# An antibody Fv against RNA-binding protein 41

The target is RNA-binding protein 41, from Boreoeutheria: MVLYLKNLSPRVTERDLVSLFARFQEKKGPPIQFRMMTGRMRGQAFITFPNKEIAWQAFHLINGYKLHGKILVIEFGKNKKHSDLHAASLRSSATENTTKTSGS

The starting Fv, numbered sequentially along each chain: VH: QVQLVQSGAEVKKPGSSVKVSCKASGGSLRLSAISWVRQAPGQGLEWMGSIKLLLDLINYAQKFQGRVTITADESTSTAYMELSSLRSEDTAVYYCARKYLYGLIHWGQGTLVTVSS VL: DIQMTQSPSSVSASVGDRVTITCRASQGVYKQLNWYQQKPGKAPKLLIYAASSLQSGVPSRFSGSGSGTDFTLTISSLQPEDFATYYCQQSLGPSTFGQGTKVEIK

Folding the sequences together gives this model.
């Protein structure tokens, strides 16, 4: 699962991205992979996650984060409809030990 | 399913503060992005601020900077919004809402705060 | 903060009408714009996210378009349950809502 980062400050390094996304690294899971772009794709990066659920959580939390004075804009790569991503994200957010509550 | 349950209605005097709670069930508060939105009677929606616990990130709308404090307590799965130096124009329904990906999907029931002498 | 200017402030329409609501941002927000529906006494409901993506469970008569600064919500054939107030919201930085558009019975 690939996230496409845009609007990166020229001051952003790979280390900054590794530090920011480290919280999504599974303890014994495959590594999250980072690719900083150069040339005409300057200010962009690709981040490859080992699975979709972790990528969706990372998008959910990091999209819009201010890094070195510029707001990160995250897009999914060539992927699923956003409605599918919303549904999967809702399931992810509800995986914890929940107490069901009946609303109105 | 994610549920957000807010504290009850409050009546406050001008110059005082109010603290509204928002208890989350279903899902982790640490992985949540909680926003606070208010709506004065007959008026539109007004975004006040948000908290993302995993990032230690709190953002405030410029209008409320200096008067609003947003906090959360992971142990009780509860987010809080405190608004100080209350005025009559702060009379509104205050919502907490969970942002996911792009939008505010899950909303609390709202808390009416009335500010009057 | 990015300002959102929504128009019109109200629309008087009949069932079956096409309704168009516009939103303009004071600066570019990419596609990070959402549309909400709100009925009296209820919390808002997300309709459209990322400018043009339909939220799960929302009827296909609702559509969104635009990017950057100019955005449109369209209801292709108005239904009785669509009489409500609609809000746009930019979600790029500190978020802001448009002032709302009330769609009411003619």
């Amino acid at each position: 699962m690939v996230l496409y980062l845009k609007n990166l400050s020229p001051r952003v390094t790979e280390r900054d991205l590794v530090s920011l996304f480290a919280r999504f690294q599974e303890k014994k899971g495959p590594p999250i992979q980072f690719r900083m772009m150069t040339g005409r794709m300057r200010g962009q990066a690709f981040i490859t996650f080992p699975n979709k659920e972790i990528a969706w959580q990372a998008f959910h939390l990091i999209n819009g984060y201010k890094l070195h004075g510029k707001i990160l804009v995250i897009e999914f790569g060539k992927n699923k409809k956003h409605s599918d991503l919303h549904a999967a994200s809702l399931r992810s957010s509800a995986t914890e030990n929940t107490t069901k509550t009946s609303g109105s | 399913q994610v549920q957000l349950v807010q504290s009850g209605a409050e009546v406050k005097k001008p110059g005082s503060s109010v603290k509204v709670s928002c208890k989350a069930s279903g899902g982790s508060l640490r992985l949540s992005a909680i926003s606070w939105v208010r709506q004065a009677p007959g008026q539109g929606l007004e975004w006040m601020g948000s908290i993302k616990l995993l990032l230690d990130l709190i953002n405030y709308a410029q209008k409320f900077q200096g008067r609003v404090t947003i906090t959360a307590d992971e142990s009780t799965s509860t987010a809080y919004m405190e608004l100080s130096s209350l005025r009559s124009e702060d009379t509104a329904v205050y919502y907490c809402a969970r942002k996911y990906l792009y939008g505010l999907i899950h909303w609390g029931q709202g808390t009416l705060v009335t500010v009057s002498s | 903060d990015i300002q959102m200017t929504q128009s019109p402030s109200s629309v008087s329409a009949s069932v079956g009408d096409r309704v168009t609501i516009t939103c303009r941002a004071s600066q570019g927000v990419y596609k990070q714009l959402n549309w909400y529906q709100q009925k009296p006494g209820k919390a808002p409901k997300l309709l459209i996210y990322a400018a043009s993506s339909l939220q799960s469970g929302v009827p296909s008569r609702f559509s969104g378009s635009g990017s950057g600064t100019d955005f449109t919500l369209t209801i292709s054939s108005l239904q009785p349950e669509d009489f409500a107030t609609y809000y746009c919201q930019q979600s790029l930085g500190p978020s802001t809502f448009g002032q709302g558009t009330k769609v009411e019975i003619k």

However plausible they look, the structures and binding effects described here are computed predictions, not measurements.

## CDR-L1, CDR-H1 and the CDR-L2 region

Light-chain K31Y and Q32N versus the starting design: the predicted advantage goes to the variant. Light-chain Lys31 has no stable partner, whereas tyrosine grazes target Glu75. At position 32, the shorter asparagine keeps the hydrogen bond that glutamine made to target Asn63. The pose shifts, perhaps to a closer fit, but neither replacement can be credited alone. Both carry forward in the new incumbent.

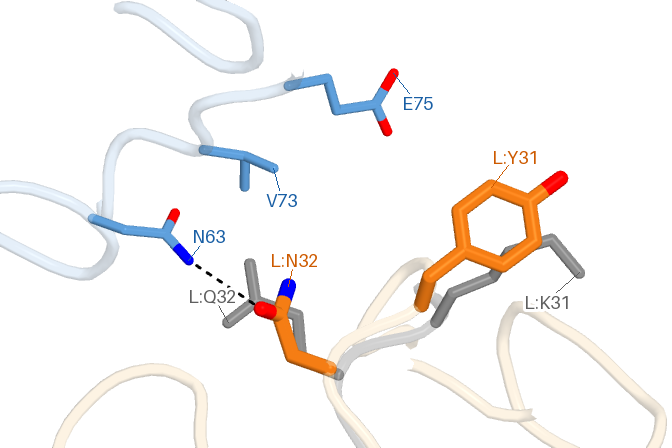
Light-chain Q32N and K31Y near target Asn63, Val73 and Glu75, with old side chains gray, new ones orange and target residues blue. In every panel, a dashed line is a polar contact in that particular model; only those that persist from model to model count as bonds in the text.

Heavy-chain L31I with light-chain Y49F and S56L registers no predicted change from the incumbent. Heavy-chain Ile31 keeps leucine's backbone hydrogen bond to target His60 but loses its contact with Glu96. Light-chain framework position 49, shorn of its hydroxyl, moves from target His86 to Leu85, and light-chain Leu56 reaches target Leu90, where serine had no regular partner. These nonpolar pairings bring no net gain, so the incumbent stays.

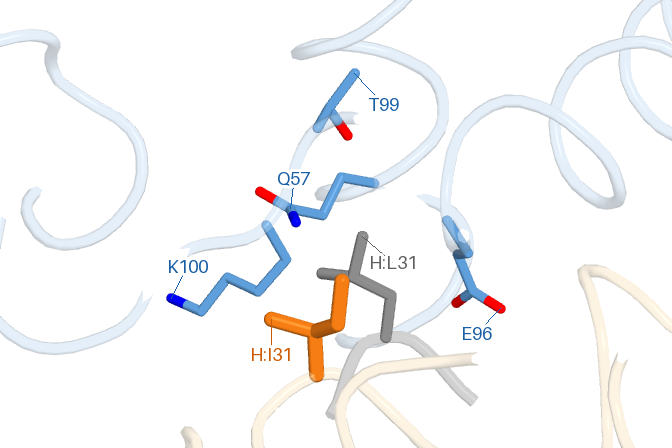
Heavy-chain L31I with target Gln57, Glu96, Thr99 and Lys100.

The short version for heavy-chain L31I with light-chain S56L: no predicted change in binding. Heavy-chain Ile31 now rests against target Gln57, giving up the His60 and Glu96 contacts, while light-chain Leu56 only brushes target His86. Both side chains switch partners between variants, which suggests that neither has a well-defined pocket.

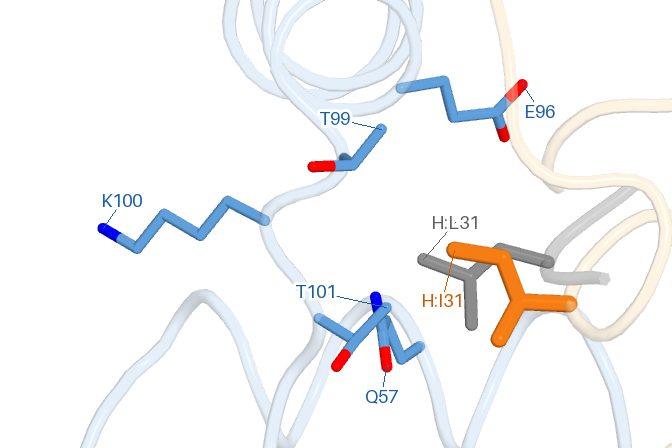
Heavy-chain L31I with target Gln57, Glu96, Thr99, Lys100 and Thr101.

## CDR-H3 and its surroundings

If heavy-chain R98L and L101K are applied, binding is expected to stay flat. Heavy-chain position 98 loses only a glancing contact with target Ser93. Heavy-chain Leu101, however, nestles among target Phe59, His60, Leu85, His86 and Ser89, with a backbone hydrogen bond to His60, and lysine exchanges all that for Trp56. The pose shifts, heavy-chain Leu31 gains target Gln57, and light-chain Tyr49 leaves target His86. Lysine's long aliphatic stem may suit the tryptophan ring, but the contacts do not really explain why so large a loss costs nothing.

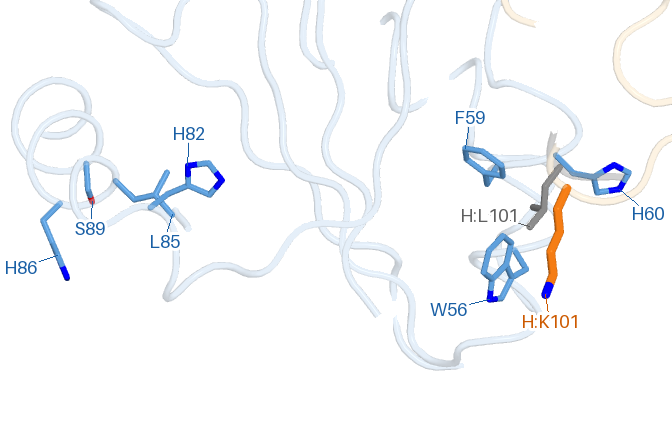
Heavy-chain L101K with target Trp56, Phe59, His60, His82, Leu85, His86 and Ser89.

The variant with heavy-chain A33V and light-chain S53R is predicted to be just as able to bind as the incumbent. The larger valine turns a slight touch on target His60 into real packing, and arginine lies against target Trp56, where serine only skimmed His82. As the pose moves, heavy-chain Tyr100 gains a backbone hydrogen bond to target His60, but heavy-chain Leu101 loses target Phe59 and light-chain Tyr49 loses target His86. The gains and losses apparently cancel.

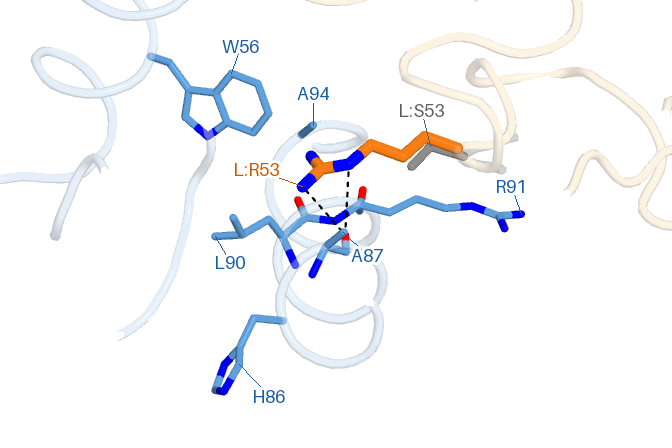
Light-chain S53R with target Trp56, His86, Ala87, Leu90, Arg91 and Ala94, the old binder superposed on the new pose.

Following light-chain S56L alone, the complex shows unchanged binding in the model. Leucine again meets target Leu90, which serine did not engage, and light-chain Tyr49 gains a hydrogen bond to target His86. The leucine pairing may be too peripheral to count for much, and the incumbent remains.

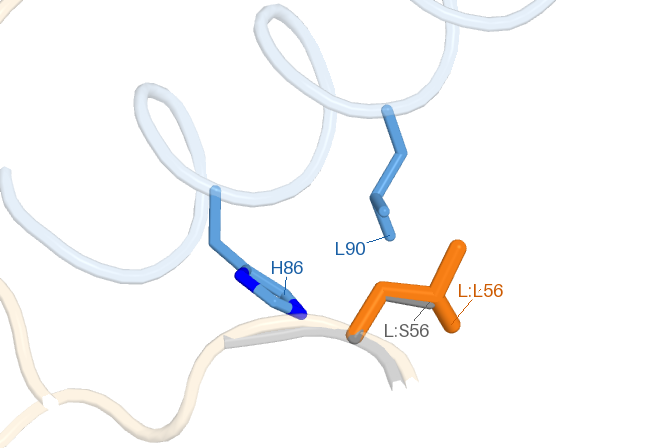
Light-chain S56L with target His86 and Leu90, the old binder superposed on the new pose.

Heavy-chain L101N with light-chain Y31P and Y49F, set against the incumbent: a large predicted advantage to the incumbent. The variant cannot be placed reliably, so only the old contacts guide us. Asparagine puts a short polar group where heavy-chain Leu101 meets target Phe59 and Leu85, and lacks the long stem of the tolerated lysine. Proline removes the light contact with target Glu75 and may distort CDR-L1. Either could be responsible, while Y49F, beside target His86, has already appeared in a tie.

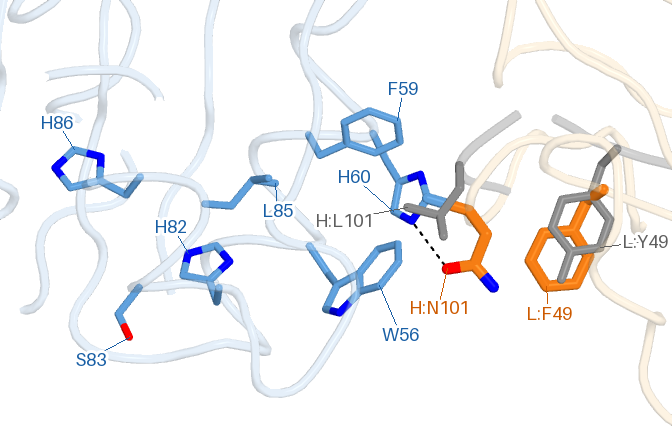
Heavy-chain L101N and light-chain Y49F with target Trp56, Phe59, His60, His82, Ser83, Leu85 and His86.

## CDR-H2, CDR-H3 and the loops facing the target's strands

Heavy-chain K52W with Y100V comes out as a large predicted regression from the incumbent, with no trustworthy binding mode. In the incumbent, heavy-chain Lys52 lies against target Leu61 and hydrogen-bonds to its backbone, while heavy-chain Tyr100 covers target Ser89 and Leu90. A rigid indole probably cannot reproduce lysine's reach to that backbone, and valine is much shorter than tyrosine. The two effects cannot be separated.

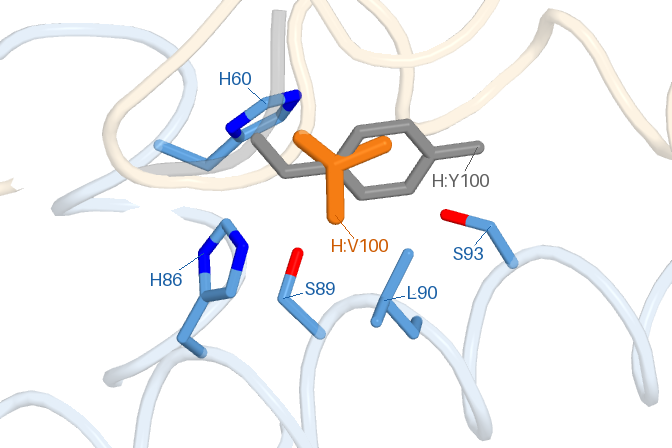
Heavy-chain Y100V with target His60, His86, Ser89, Leu90 and Ser93.

The short version for heavy-chain A33R with light-chain Y49D and L92F: much worse predicted binding. No dependable pose emerges. Arginine may crowd target His60, which heavy-chain Ala33 just reaches and where valine was accommodated. Aspartate substitutes a charge for the ring against target His86, and phenylalanine may be too bulky where light-chain Leu92 fits against the strand residues Ile71 and Val73 of the target. Any of the three could contribute.

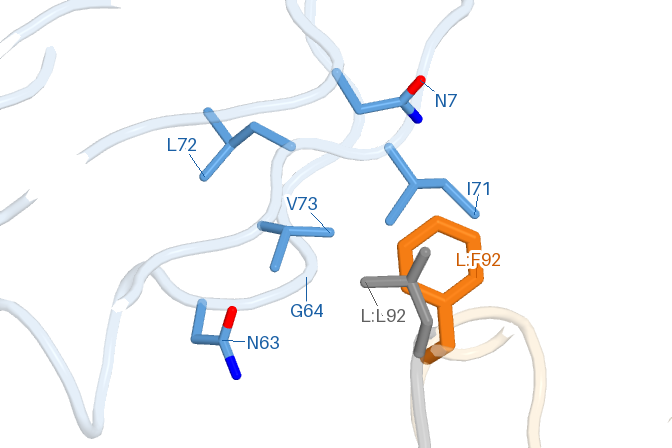
Light-chain L92F with target Asn7, Asn63, Gly64, Ile71, Leu72 and Val73.

If heavy-chain L101F and Y102F and light-chain Y30F are applied, binding is expected to go down. The variant's placement is uncertain. A rigid ring may fit the recess around heavy-chain Leu101 less well than a flexible side chain. The other replacements strip hydroxyls from heavy-chain Tyr102, against target Phe59, and light-chain Tyr30, against target Lys6 and Val73. Evidently, making these contacts more hydrophobic does not by itself help.

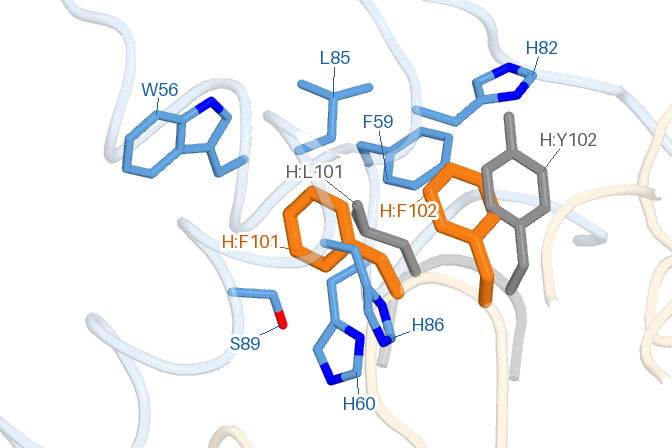
Heavy-chain L101F and Y102F with target Trp56, Phe59, His60, His82, Leu85, His86 and Ser89.

The heavy-chain S32L variant is predicted to bind about as well as the incumbent. In CDR-H1, leucine only skims target His60 and Leu61, just as serine does, so its extra bulk finds little direct use. Heavy-chain Tyr100 picks up packing against target His60, but the incumbent stays.

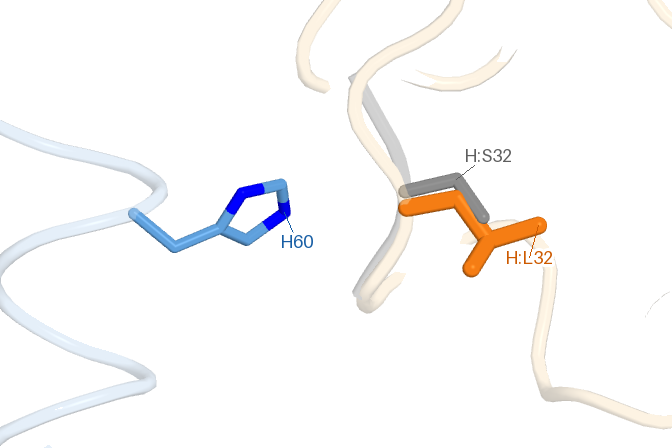
Heavy-chain S32L beside target His60.

Following light-chain Y30H and G93N, the modelled complex shows greatly impaired binding and no credible pose. Histidine offers a smaller, more polar ring to target Lys6 and Val73 than tyrosine does. Light-chain Gly93 sits at the edge of target Ile71, and adding a side chain may crowd that spot or restrict the CDR-L3 backbone. Neither replacement is tested alone.

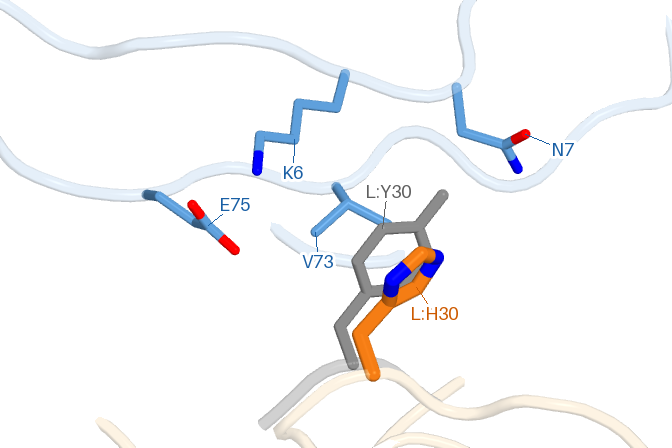
Light-chain Y30H with target Lys6, Asn7, Val73 and Glu75, the variant superposed on the earlier design's pose.

## Around target His60, His86 and Leu90

Heavy-chain I105L with light-chain Y49F and S56L, against the incumbent: the predicted advantage goes to the variant. Heavy-chain position 105 gives up its faint contact with target Leu90, and light-chain Leu56 gains one. Light-chain Phe49 lies against target His86 as tyrosine did, so the hydroxyl seems dispensable. The two light-chain replacements tied earlier alongside heavy-chain L31I, which hints at a role for I105L or the combination, but these small contact changes do not explain the gain. All three carry forward in the new incumbent.

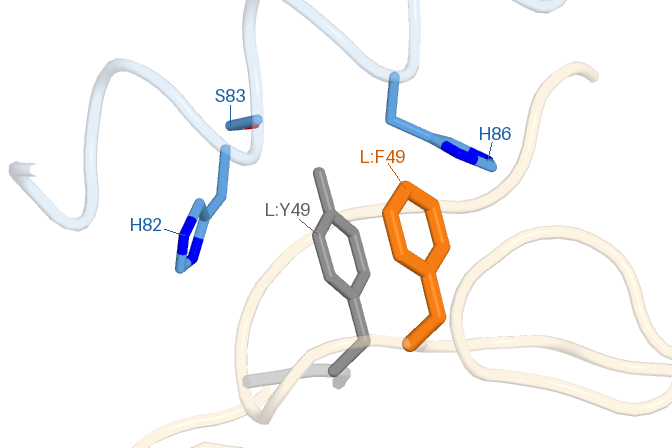
Light-chain Y49F with target His82, Ser83 and His86.

Heavy-chain K99I registers no predicted change from the incumbent. Lysine rests against target His60, whereas the shorter, branched isoleucine hardly reaches it. Neither the charge nor that packing appears essential here, and the replacement is not kept.

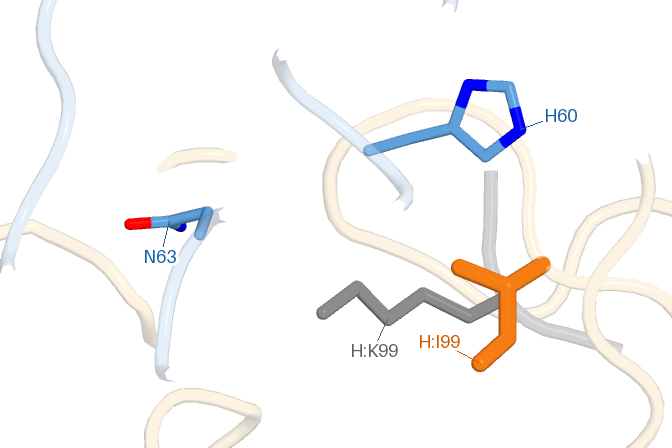
Heavy-chain K99I with target His60 and Asn63.

The short version for heavy-chain K52F with light-chain F49H: binding is predicted to be far weaker. The variant has no reliable placement. Phenylalanine cannot donate heavy-chain Lys52's hydrogen bond to the backbone of target Leu61, and histidine makes the ring facing target His86 more polar. Both variants with an aromatic residue at heavy-chain position 52 fare badly, which points toward the lysine, though each carries a second replacement.

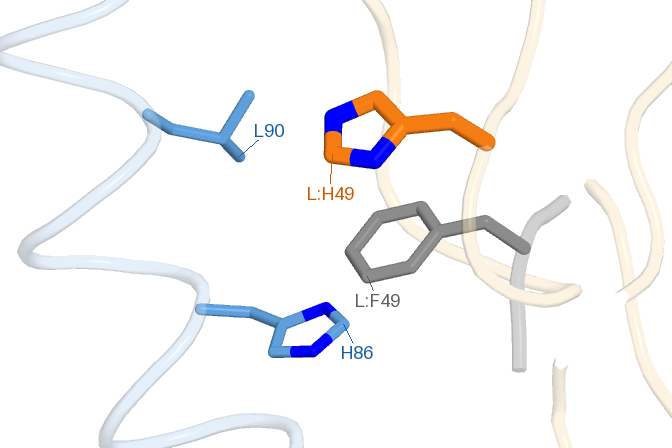
Light-chain F49H with target His86 and Leu90.

If heavy-chain L54I and Y100K and light-chain Q55N are applied, binding is expected to fall. Heavy-chain Ile54 keeps the backbone hydrogen bond to target Arg23 and the packing against Arg23 and Leu61, but loses Phe24. Heavy-chain Lys100 forms a salt bridge with target Glu96, in place of tyrosine's contact with Leu90 and hydrogen bond to Ser93. Light-chain Asn55 sits against target His86 and hydrogen-bonds to it, where glutamine only grazed Leu90. Heavy-chain Lys99 also gains a backbone hydrogen bond to target His60, and heavy-chain Leu101 gains target Ser89. The new polar contacts, which must compete with water, may not repay the lost nonpolar packing.

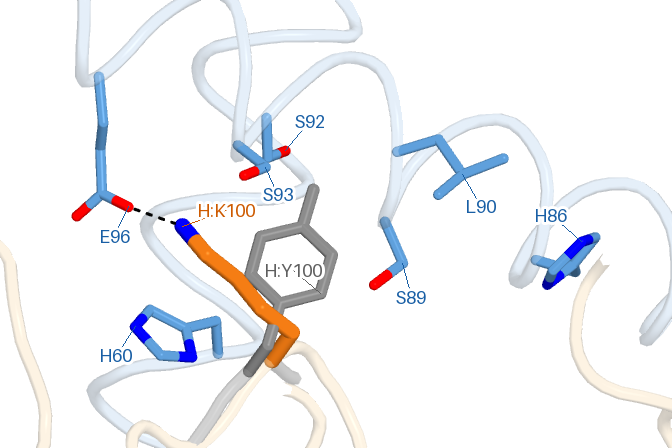
Heavy-chain Y100K with target His60, His86, Ser89, Leu90, Ser92, Ser93 and Glu96.

Heavy-chain S32L, now made on the current incumbent, is predicted to leave the binder far better able to bind. Leucine itself only brushes target Leu61 and Glu96, where serine brushed His60 and Leu61. The gains lie elsewhere: heavy-chain Leu55 reaches target Tyr65, and heavy-chain Tyr100 settles against target Ala88 and hydrogen-bonds to its backbone. Leucine may act indirectly, by bracing neighboring loops. Since the same replacement tied before heavy-chain I105L and light-chain Y49F and S56L were present, its benefit appears to depend on that background. It is carried forward.

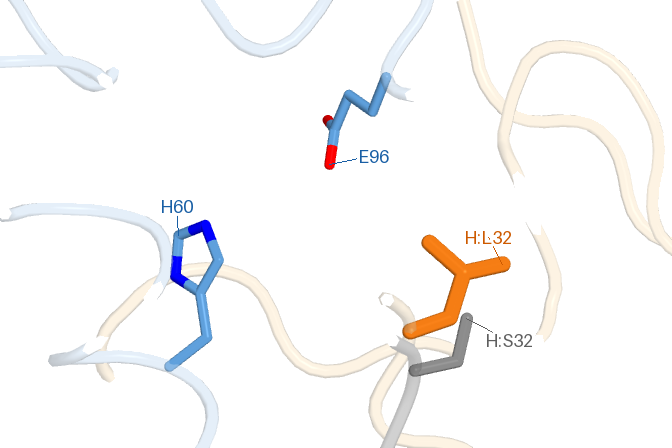
Heavy-chain S32L with target His60 and Glu96.

## The interface as a whole

This last variant is the best overall, combining heavy-chain S32L and I105L with light-chain K31Y, Q32N, Y49F and S56L. It is predicted to bind far better than the starting design, with moderate confidence in the modelled interface.

The final sequence: VH: QVQLVQSGAEVKKPGSSVKVSCKASGGSLRLLAISWVRQAPGQGLEWMGSIKLLLDLINYAQKFQGRVTITADESTSTAYMELSSLRSEDTAVYYCARKYLYGLLHWGQGTLVTVSS VL: DIQMTQSPSSVSASVGDRVTITCRASQGVYYNLNWYQQKPGKAPKLLIFAASSLQLGVPSRFSGSGSGTDFTLTISSLQPEDFATYYCQQSLGPSTFGQGTKVEIK

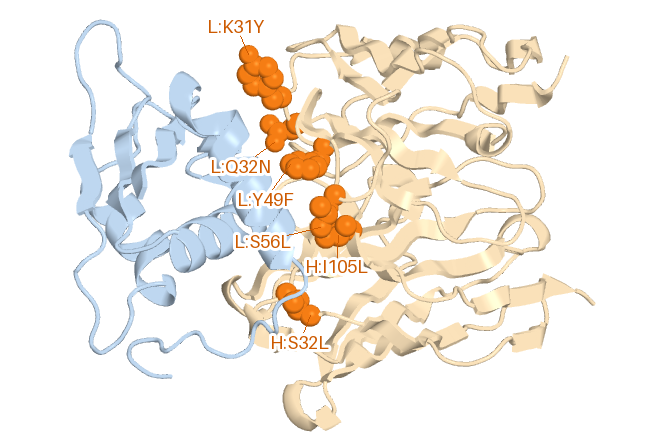
The whole final complex, with the target pale blue, the binder pale orange and side chains that differ from the start as orange spheres.

The predictions favor a binder that covers the target's helical residues Trp56, Phe59, His60 and Leu61 with nonpolar and aromatic side chains. Heavy-chain Leu101 and Tyr102 meet target Phe59, while heavy-chain Tyr100 spans target His60, Ala88 and Ser92. Heavy-chain Leu54 and Leu55 together cover target Arg23, Phe24, Leu61, Ile62 and Tyr65, beside the hydrogen bond from heavy-chain Lys52 to the target's Leu61 backbone.

On the light chain, they favor Tyr30 and Leu92 against the target's Val73 and Ile71, an amide at 32 for target Asn63, and phenylalanine or tyrosine at 49 near target Leu85 and His86. Leucine at heavy-chain 32 is favored in the company of heavy-chain Leu105 and light-chain Phe49 and Leu56.

The changes to be wary of are aromatics at heavy-chain 52, loss of the ring at heavy-chain 100, asparagine or phenylalanine at heavy-chain 101, aspartate or histidine at light-chain 49, and replacements of light-chain Tyr30, Leu92 or Gly93. All were tested only in combinations, so these are cautions from the predictions rather than isolated effects.